# Mutating a minibinder against a tail terminator

The target is a tail terminator from Microbacteriaceae, possibly a single domain of the full protein. The site combines strand residues, the loops around them and a short stretch of helix.

Target sequence: MADPLVIDSDLELFLTTWYRQALAARPEPVCAGVEVDNKEPSTGMFPARLLVIRDDGGPATSAVTGERSVGFTVLAGSKLAPKDANDLIRIVLALVVQIPGPDVPGQSPRNPVSAVLERNGPFSVVEEQDRARRFATVTFAVTPEPL

Starting binder, 72 residues: MTLRELLEKYLAAPDYSEEFQELGVQVHEEGKKVKDEKEQLAILLAIQYQNYKLEPEFEGKITPEDIIAILN

The binder meets this site with its second and third helices and nearby loops. Each variant mutates the binder and is compared with the working design, the best so far. All structures and outcomes here are predictions, with no binding measurements behind them.

## Glutamine 21 to asparagine

This variant ranks about level with the start, which stays as the working design. In helix 2, Gln21 hydrogen-bonds to the backbone of target Val97. The shorter asparagine bonds to the backbone of target Val116 instead, apparently an even trade.

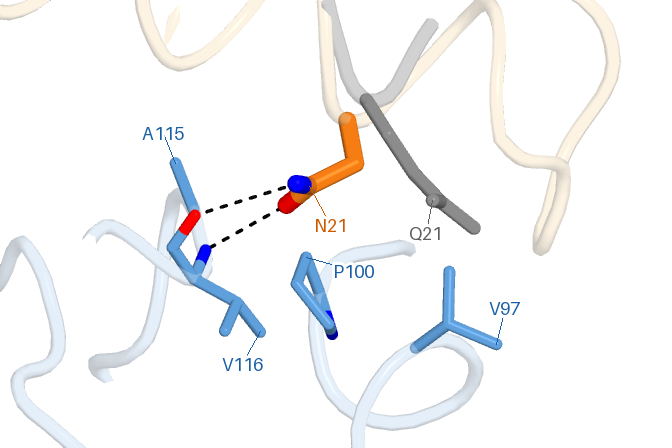
Glutamine 21 (gray) to asparagine (orange), with target Val97, Pro100, Ala115 and Val116 in blue. Here and below, any dashes link polar atoms that lie close in one sampled model; the discussion ignores those that don't recur across predictions.

## Leucine 54 to asparagine

The ranking hardly moves, and leucine stays. This loop residue exchanges packing against target Pro102 and Pro105 for a hydrogen bond to the backbone of target Asp103, which may compensate.

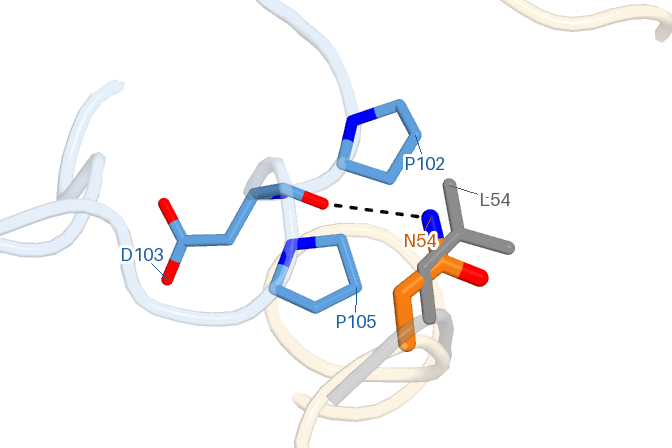
Leucine 54 to asparagine, near target Pro102, Asp103 and Pro105.

## Glycine 24 to valine, lysine 53 to histidine

The pair ranks far lower. Gly24, in helix 2, grazes target Ser114 and Ala115, while Lys53, in a loop, rests on target Pro102. The variant cannot be placed reliably on the target, so no contacts show which mutation is responsible.

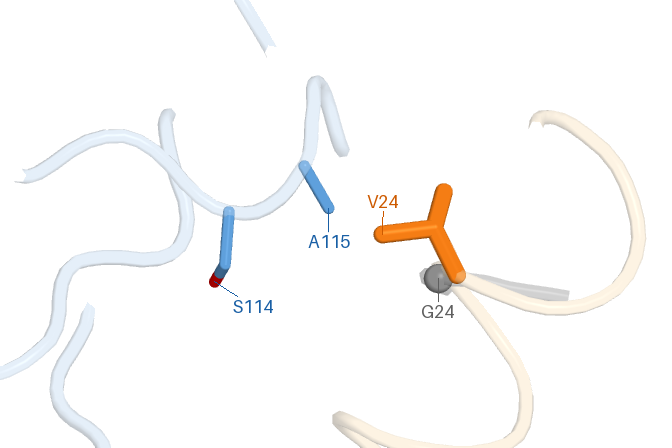
Glycine 24 to valine, beside target Ser114 and Ala115.

## Leucine 44 to methionine

Methionine ranks about the same and is not adopted. Both side chains pack from helix 3 against target Val64, suggesting that either hydrophobic shape serves.

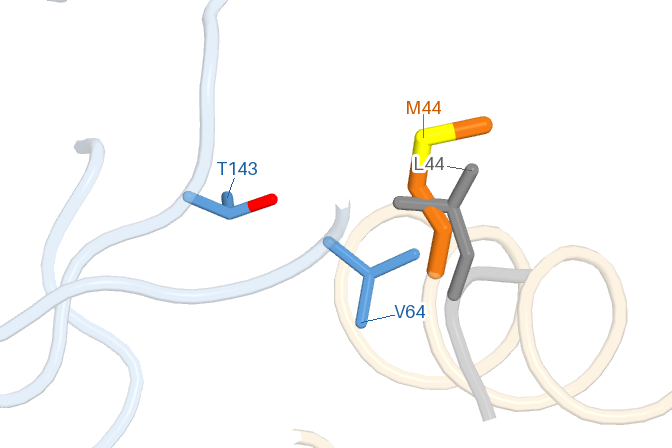
Leucine 44 to methionine, with target Val64 and Thr143.

## Glutamate 55 to tyrosine, glutamate 57 to tyrosine

Together these loop mutations rank lower. Tyr55 removes a negative charge near target Asp103 and hydrogen-bonds to target Arg110. However, the salt bridge from binder Glu57 to that arginine disappears, and Tyr57 finds no lasting partner. Losing the charge pair may outweigh the gain.

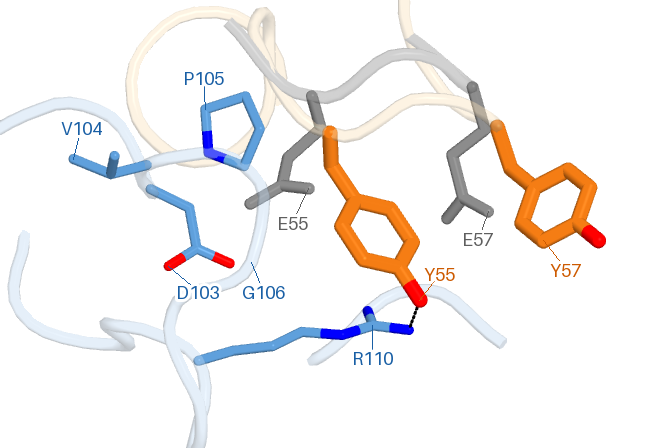
Glutamates 55 and 57 to tyrosine, around target Asp103, Pro105 and Arg110.

## Valine 25 to tyrosine, glycine 31 to threonine

This helix 2 variant ranks lower. Tyrosine lies against target Leu117 as valine does. Threonine touches target Val64 but lacks glycine's backbone hydrogen bond to target Ser62, a possible cost that the pair cannot isolate.

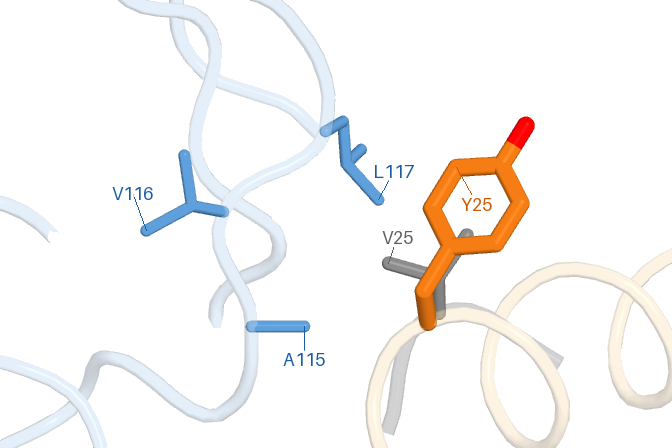
Valine 25 to tyrosine, near target Ala115, Val116 and Leu117.

## Phenylalanine 20 to leucine, leucine 54 to aspartate

The combination ranks below the working design. In helix 2, leucine loses the ring's contact with target Pro100 and Gly101. Aspartate keeps target Pro105 but leaves Pro102, and brings a negative charge toward target Asp103. Thinner coverage of this proline-rich loop may explain the drop.

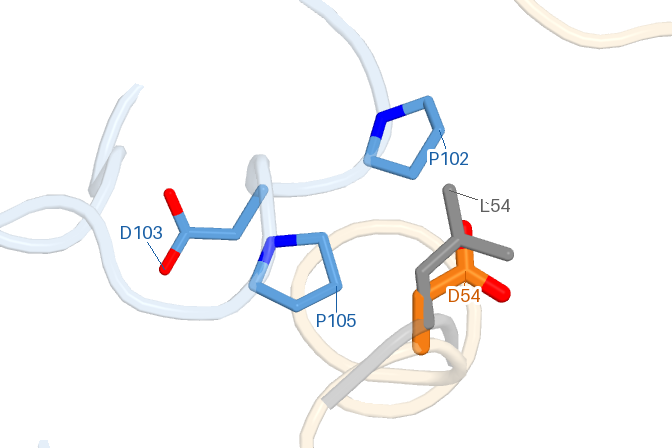
Leucine 54 to aspartate, with target Pro102, Asp103 and Pro105.

## Glycine 24 to phenylalanine, lysine 32 to threonine

A far lower ranking follows, with no dependable model of the complex. A ring at position 24 could crowd target Ser114 and Ala115, while threonine cannot reproduce the salt bridge from Lys32, in helix 2, to target Glu67. Either could contribute.

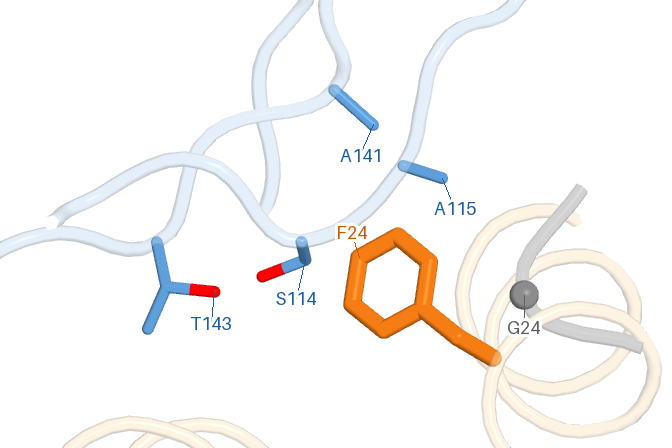
Glycine 24 to phenylalanine, among target Ser114, Ala115, Ala141 and Thr143.

## Phenylalanine 20 to glycine

Removing the side chain leaves the ranking essentially unchanged, and phenylalanine stays. Its packing on target Pro100 and Gly101 vanishes, while binder Gln21 gains contact with target Val116. The ring seems dispensable, which casts suspicion on aspartate 54 in the earlier pair.

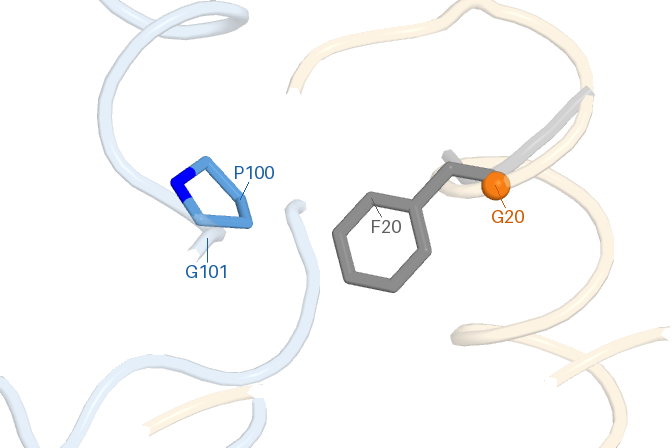
Phenylalanine 20 to glycine, beside target Pro100 and Gly101.

## Asparagine 51 to tyrosine

This single mutation ranks far lower. From helix 3, Asn51 hydrogen-bonds to the backbone of target Asn111, and its own backbone pairs with that of target Asp103. Tyrosine yields no trustworthy placement, plausibly because its ring cannot fit where the compact amide sits.

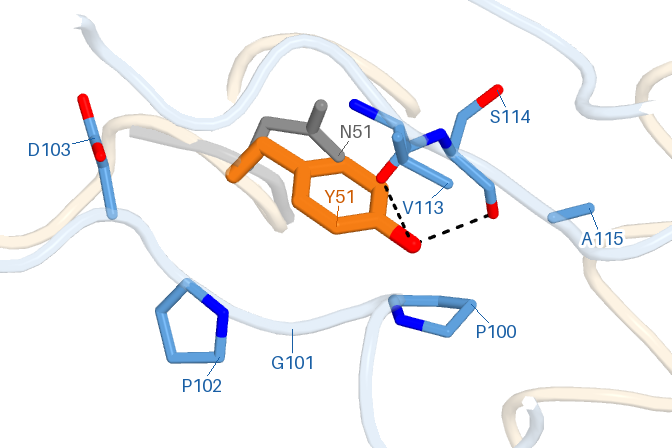
Asparagine 51 to tyrosine, near target Gly101, Asp103 and Val113.

## Tyrosine 16 to phenylalanine, histidine 28 to valine

These two rank lower. Phenylalanine, in the loop before helix 2, preserves packing on target Gly101 and Pro102 and adds Pro100. Valine, within the helix, retains target Leu117 and Ala141 but cannot make histidine's hydrogen bonds to target Thr65 and Glu67. That loss seems the likelier cause.

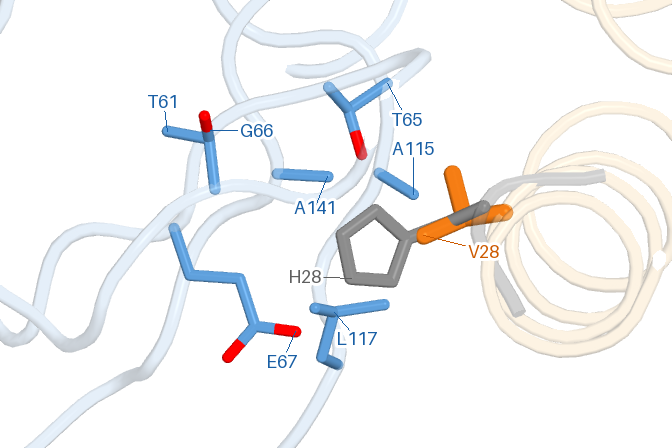
Histidine 28 to valine, with target Thr65, Glu67, Leu117 and Ala141.

## Glycine 24 to threonine, glutamine 48 to lysine

The variant ranks higher, and both mutations enter the working design. Threonine packs against target Ala115, which glycine only brushes. In helix 3, the long lysine turns glutamine's marginal contact into hydrogen bonds with target Thr143 and the backbone of Pro144. Neither earns the credit alone. Since threonine is about as large as valine, bulk by itself is unlikely to explain the earlier valine 24 result.

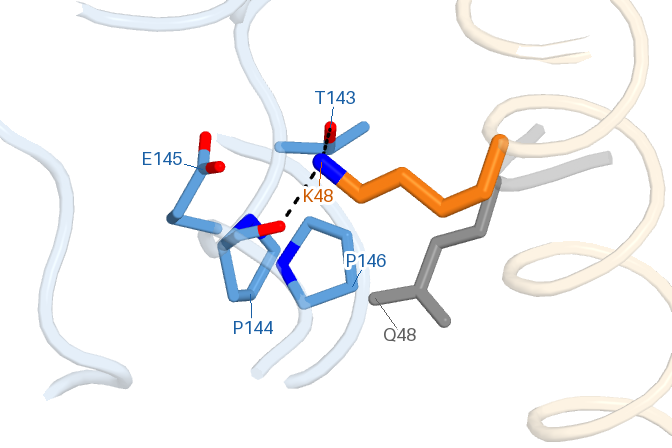
Glutamine 48 to lysine, alongside target Thr143 through Pro146.

## Tyrosine 16 to histidine

Histidine ranks higher and is carried forward. In the working design, tyrosine leans on target Gln98 and Pro102; histidine instead hydrogen-bonds to the backbone of target Gln98 and Pro100. Its ring nitrogens appear to suit these exposed groups, even though some contacts elsewhere lapse.

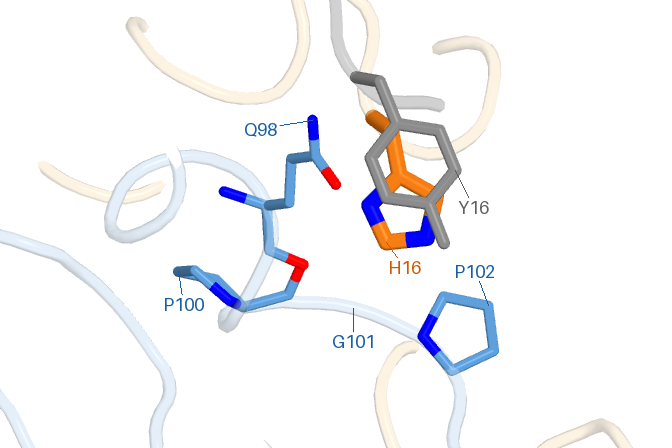
Tyrosine 16 to histidine, near target Gln98, Pro100, Gly101 and Pro102.

## Histidine 16 to methionine, lysine 32 to leucine

With both mutations the design ranks lower. Methionine touches target Gln98 without histidine's hydrogen bonds. Leucine packs on target Ala60 and Thr65 but gives up the salt bridge to Glu67. Hydrophobic contact seems a poor substitute at one or both positions.

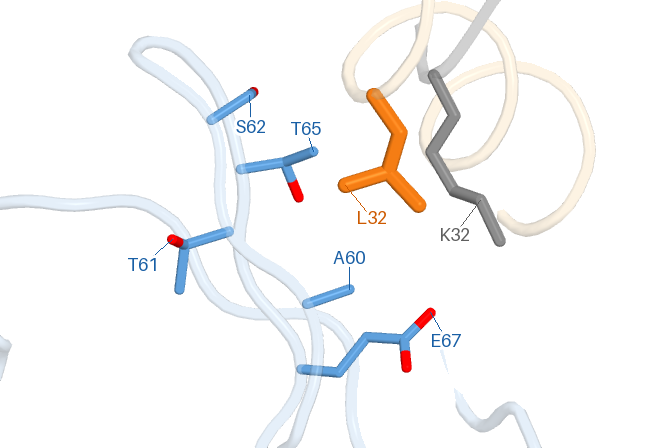
Lysine 32 to leucine, among target Ala60, Thr61, Thr65 and Glu67.

## Isoleucine 47 to phenylalanine, glutamate 57 to aspartate

This pair ranks higher and joins the working design. Phenylalanine, in helix 3, meets target Ser114 and Thr143 as isoleucine does, perhaps covering them more fully. Aspartate preserves the salt bridge to target Arg110. Binder His16 also gains a hydrogen bond to the backbone of target Pro102, but the contacts do not settle which mutation helps.

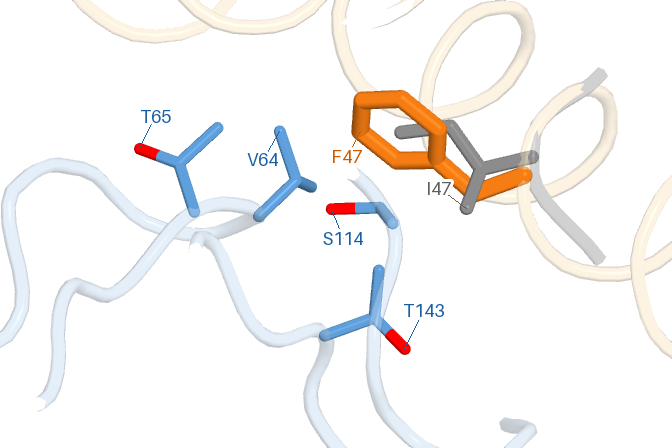
Isoleucine 47 to phenylalanine, with target Val64, Thr65, Ser114 and Thr143.

## Glycine 31 to threonine, asparagine 51 to serine

The result ranks far lower. Threonine again trades the bond to target Ser62 for contact with Val64. Binder Asn51 by now bonds to the backbone of target Gly101, Asn111 and Val113; of these, serine keeps only Asn111, while adding a backbone pairing with target Asp103. Binder His16 loses hydrogen bonds too. Serine may be too short to span these loops, though its effect is not isolated.

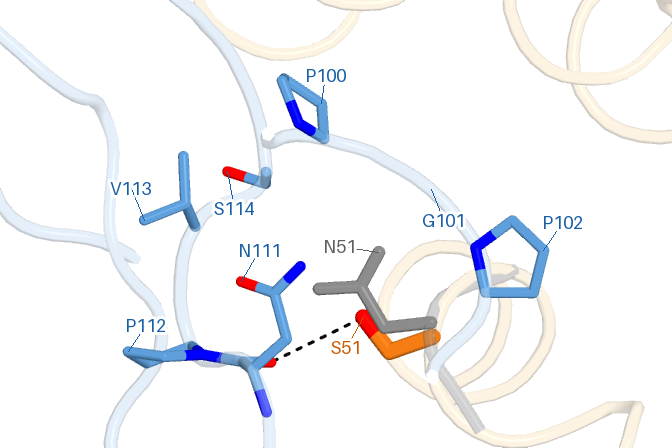
Asparagine 51 to serine, near target Gly101, Asn111 and Val113.

## Threonine 24 to serine

Serine ranks on a par with threonine, which stays. Both pack against target Ala115, so threonine's methyl group appears to add little.

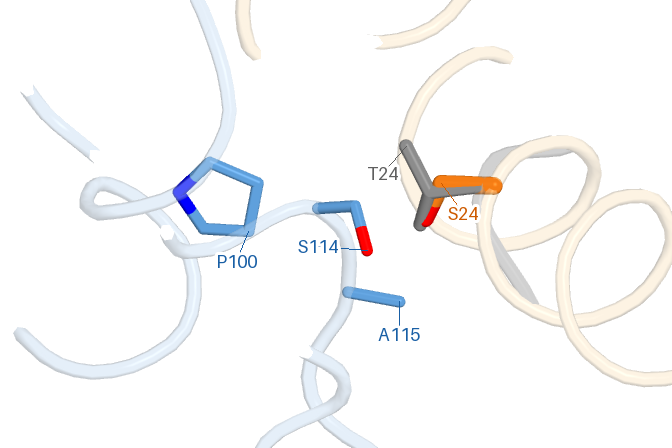
Threonine 24 to serine, beside target Pro100, Ser114 and Ala115.

## The final design and what the target wants

The best design overall: MTLRELLEKYLAAPDHSEEFQELTVQVHEEGKKVKDEKEQLAILLAFKYQNYKLEPDFEGKITPEDIIAILN

It carries tyrosine 16 to histidine, glycine 24 to threonine, isoleucine 47 to phenylalanine, glutamine 48 to lysine and glutamate 57 to aspartate. It ranks far higher than the start, and its interface is predicted with confidence.

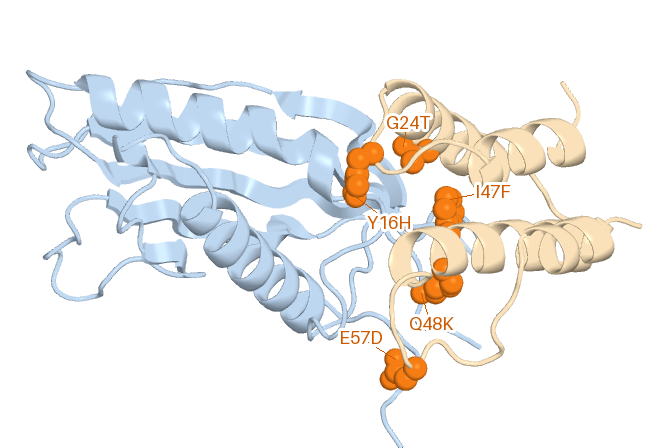
The final complex, with the target pale blue, the binder pale orange and the mutated side chains as orange spheres.

The predictions favor polar binder side chains that reach the target's exposed backbone, most clearly His16 and Asn51. Evidence from paired mutations also supports His28 and Lys32 facing target Glu67, an acidic residue at 57 facing target Arg110, and glycine at 31. A small hydroxyl-bearing residue at 24, phenylalanine at 47 and lysine at 48 fit well, although their separate benefits are unresolved. Binder positions 20, 21, 44 and 54 tolerate the single mutations tried.

The predictions argue against tyrosine at 51 and, less certainly, against serine there, valine or phenylalanine at 24, threonine at 31 and aspartate at 54. They also disfavor variants that give up the polar contacts with target Glu67 or the salt bridge to target Arg110.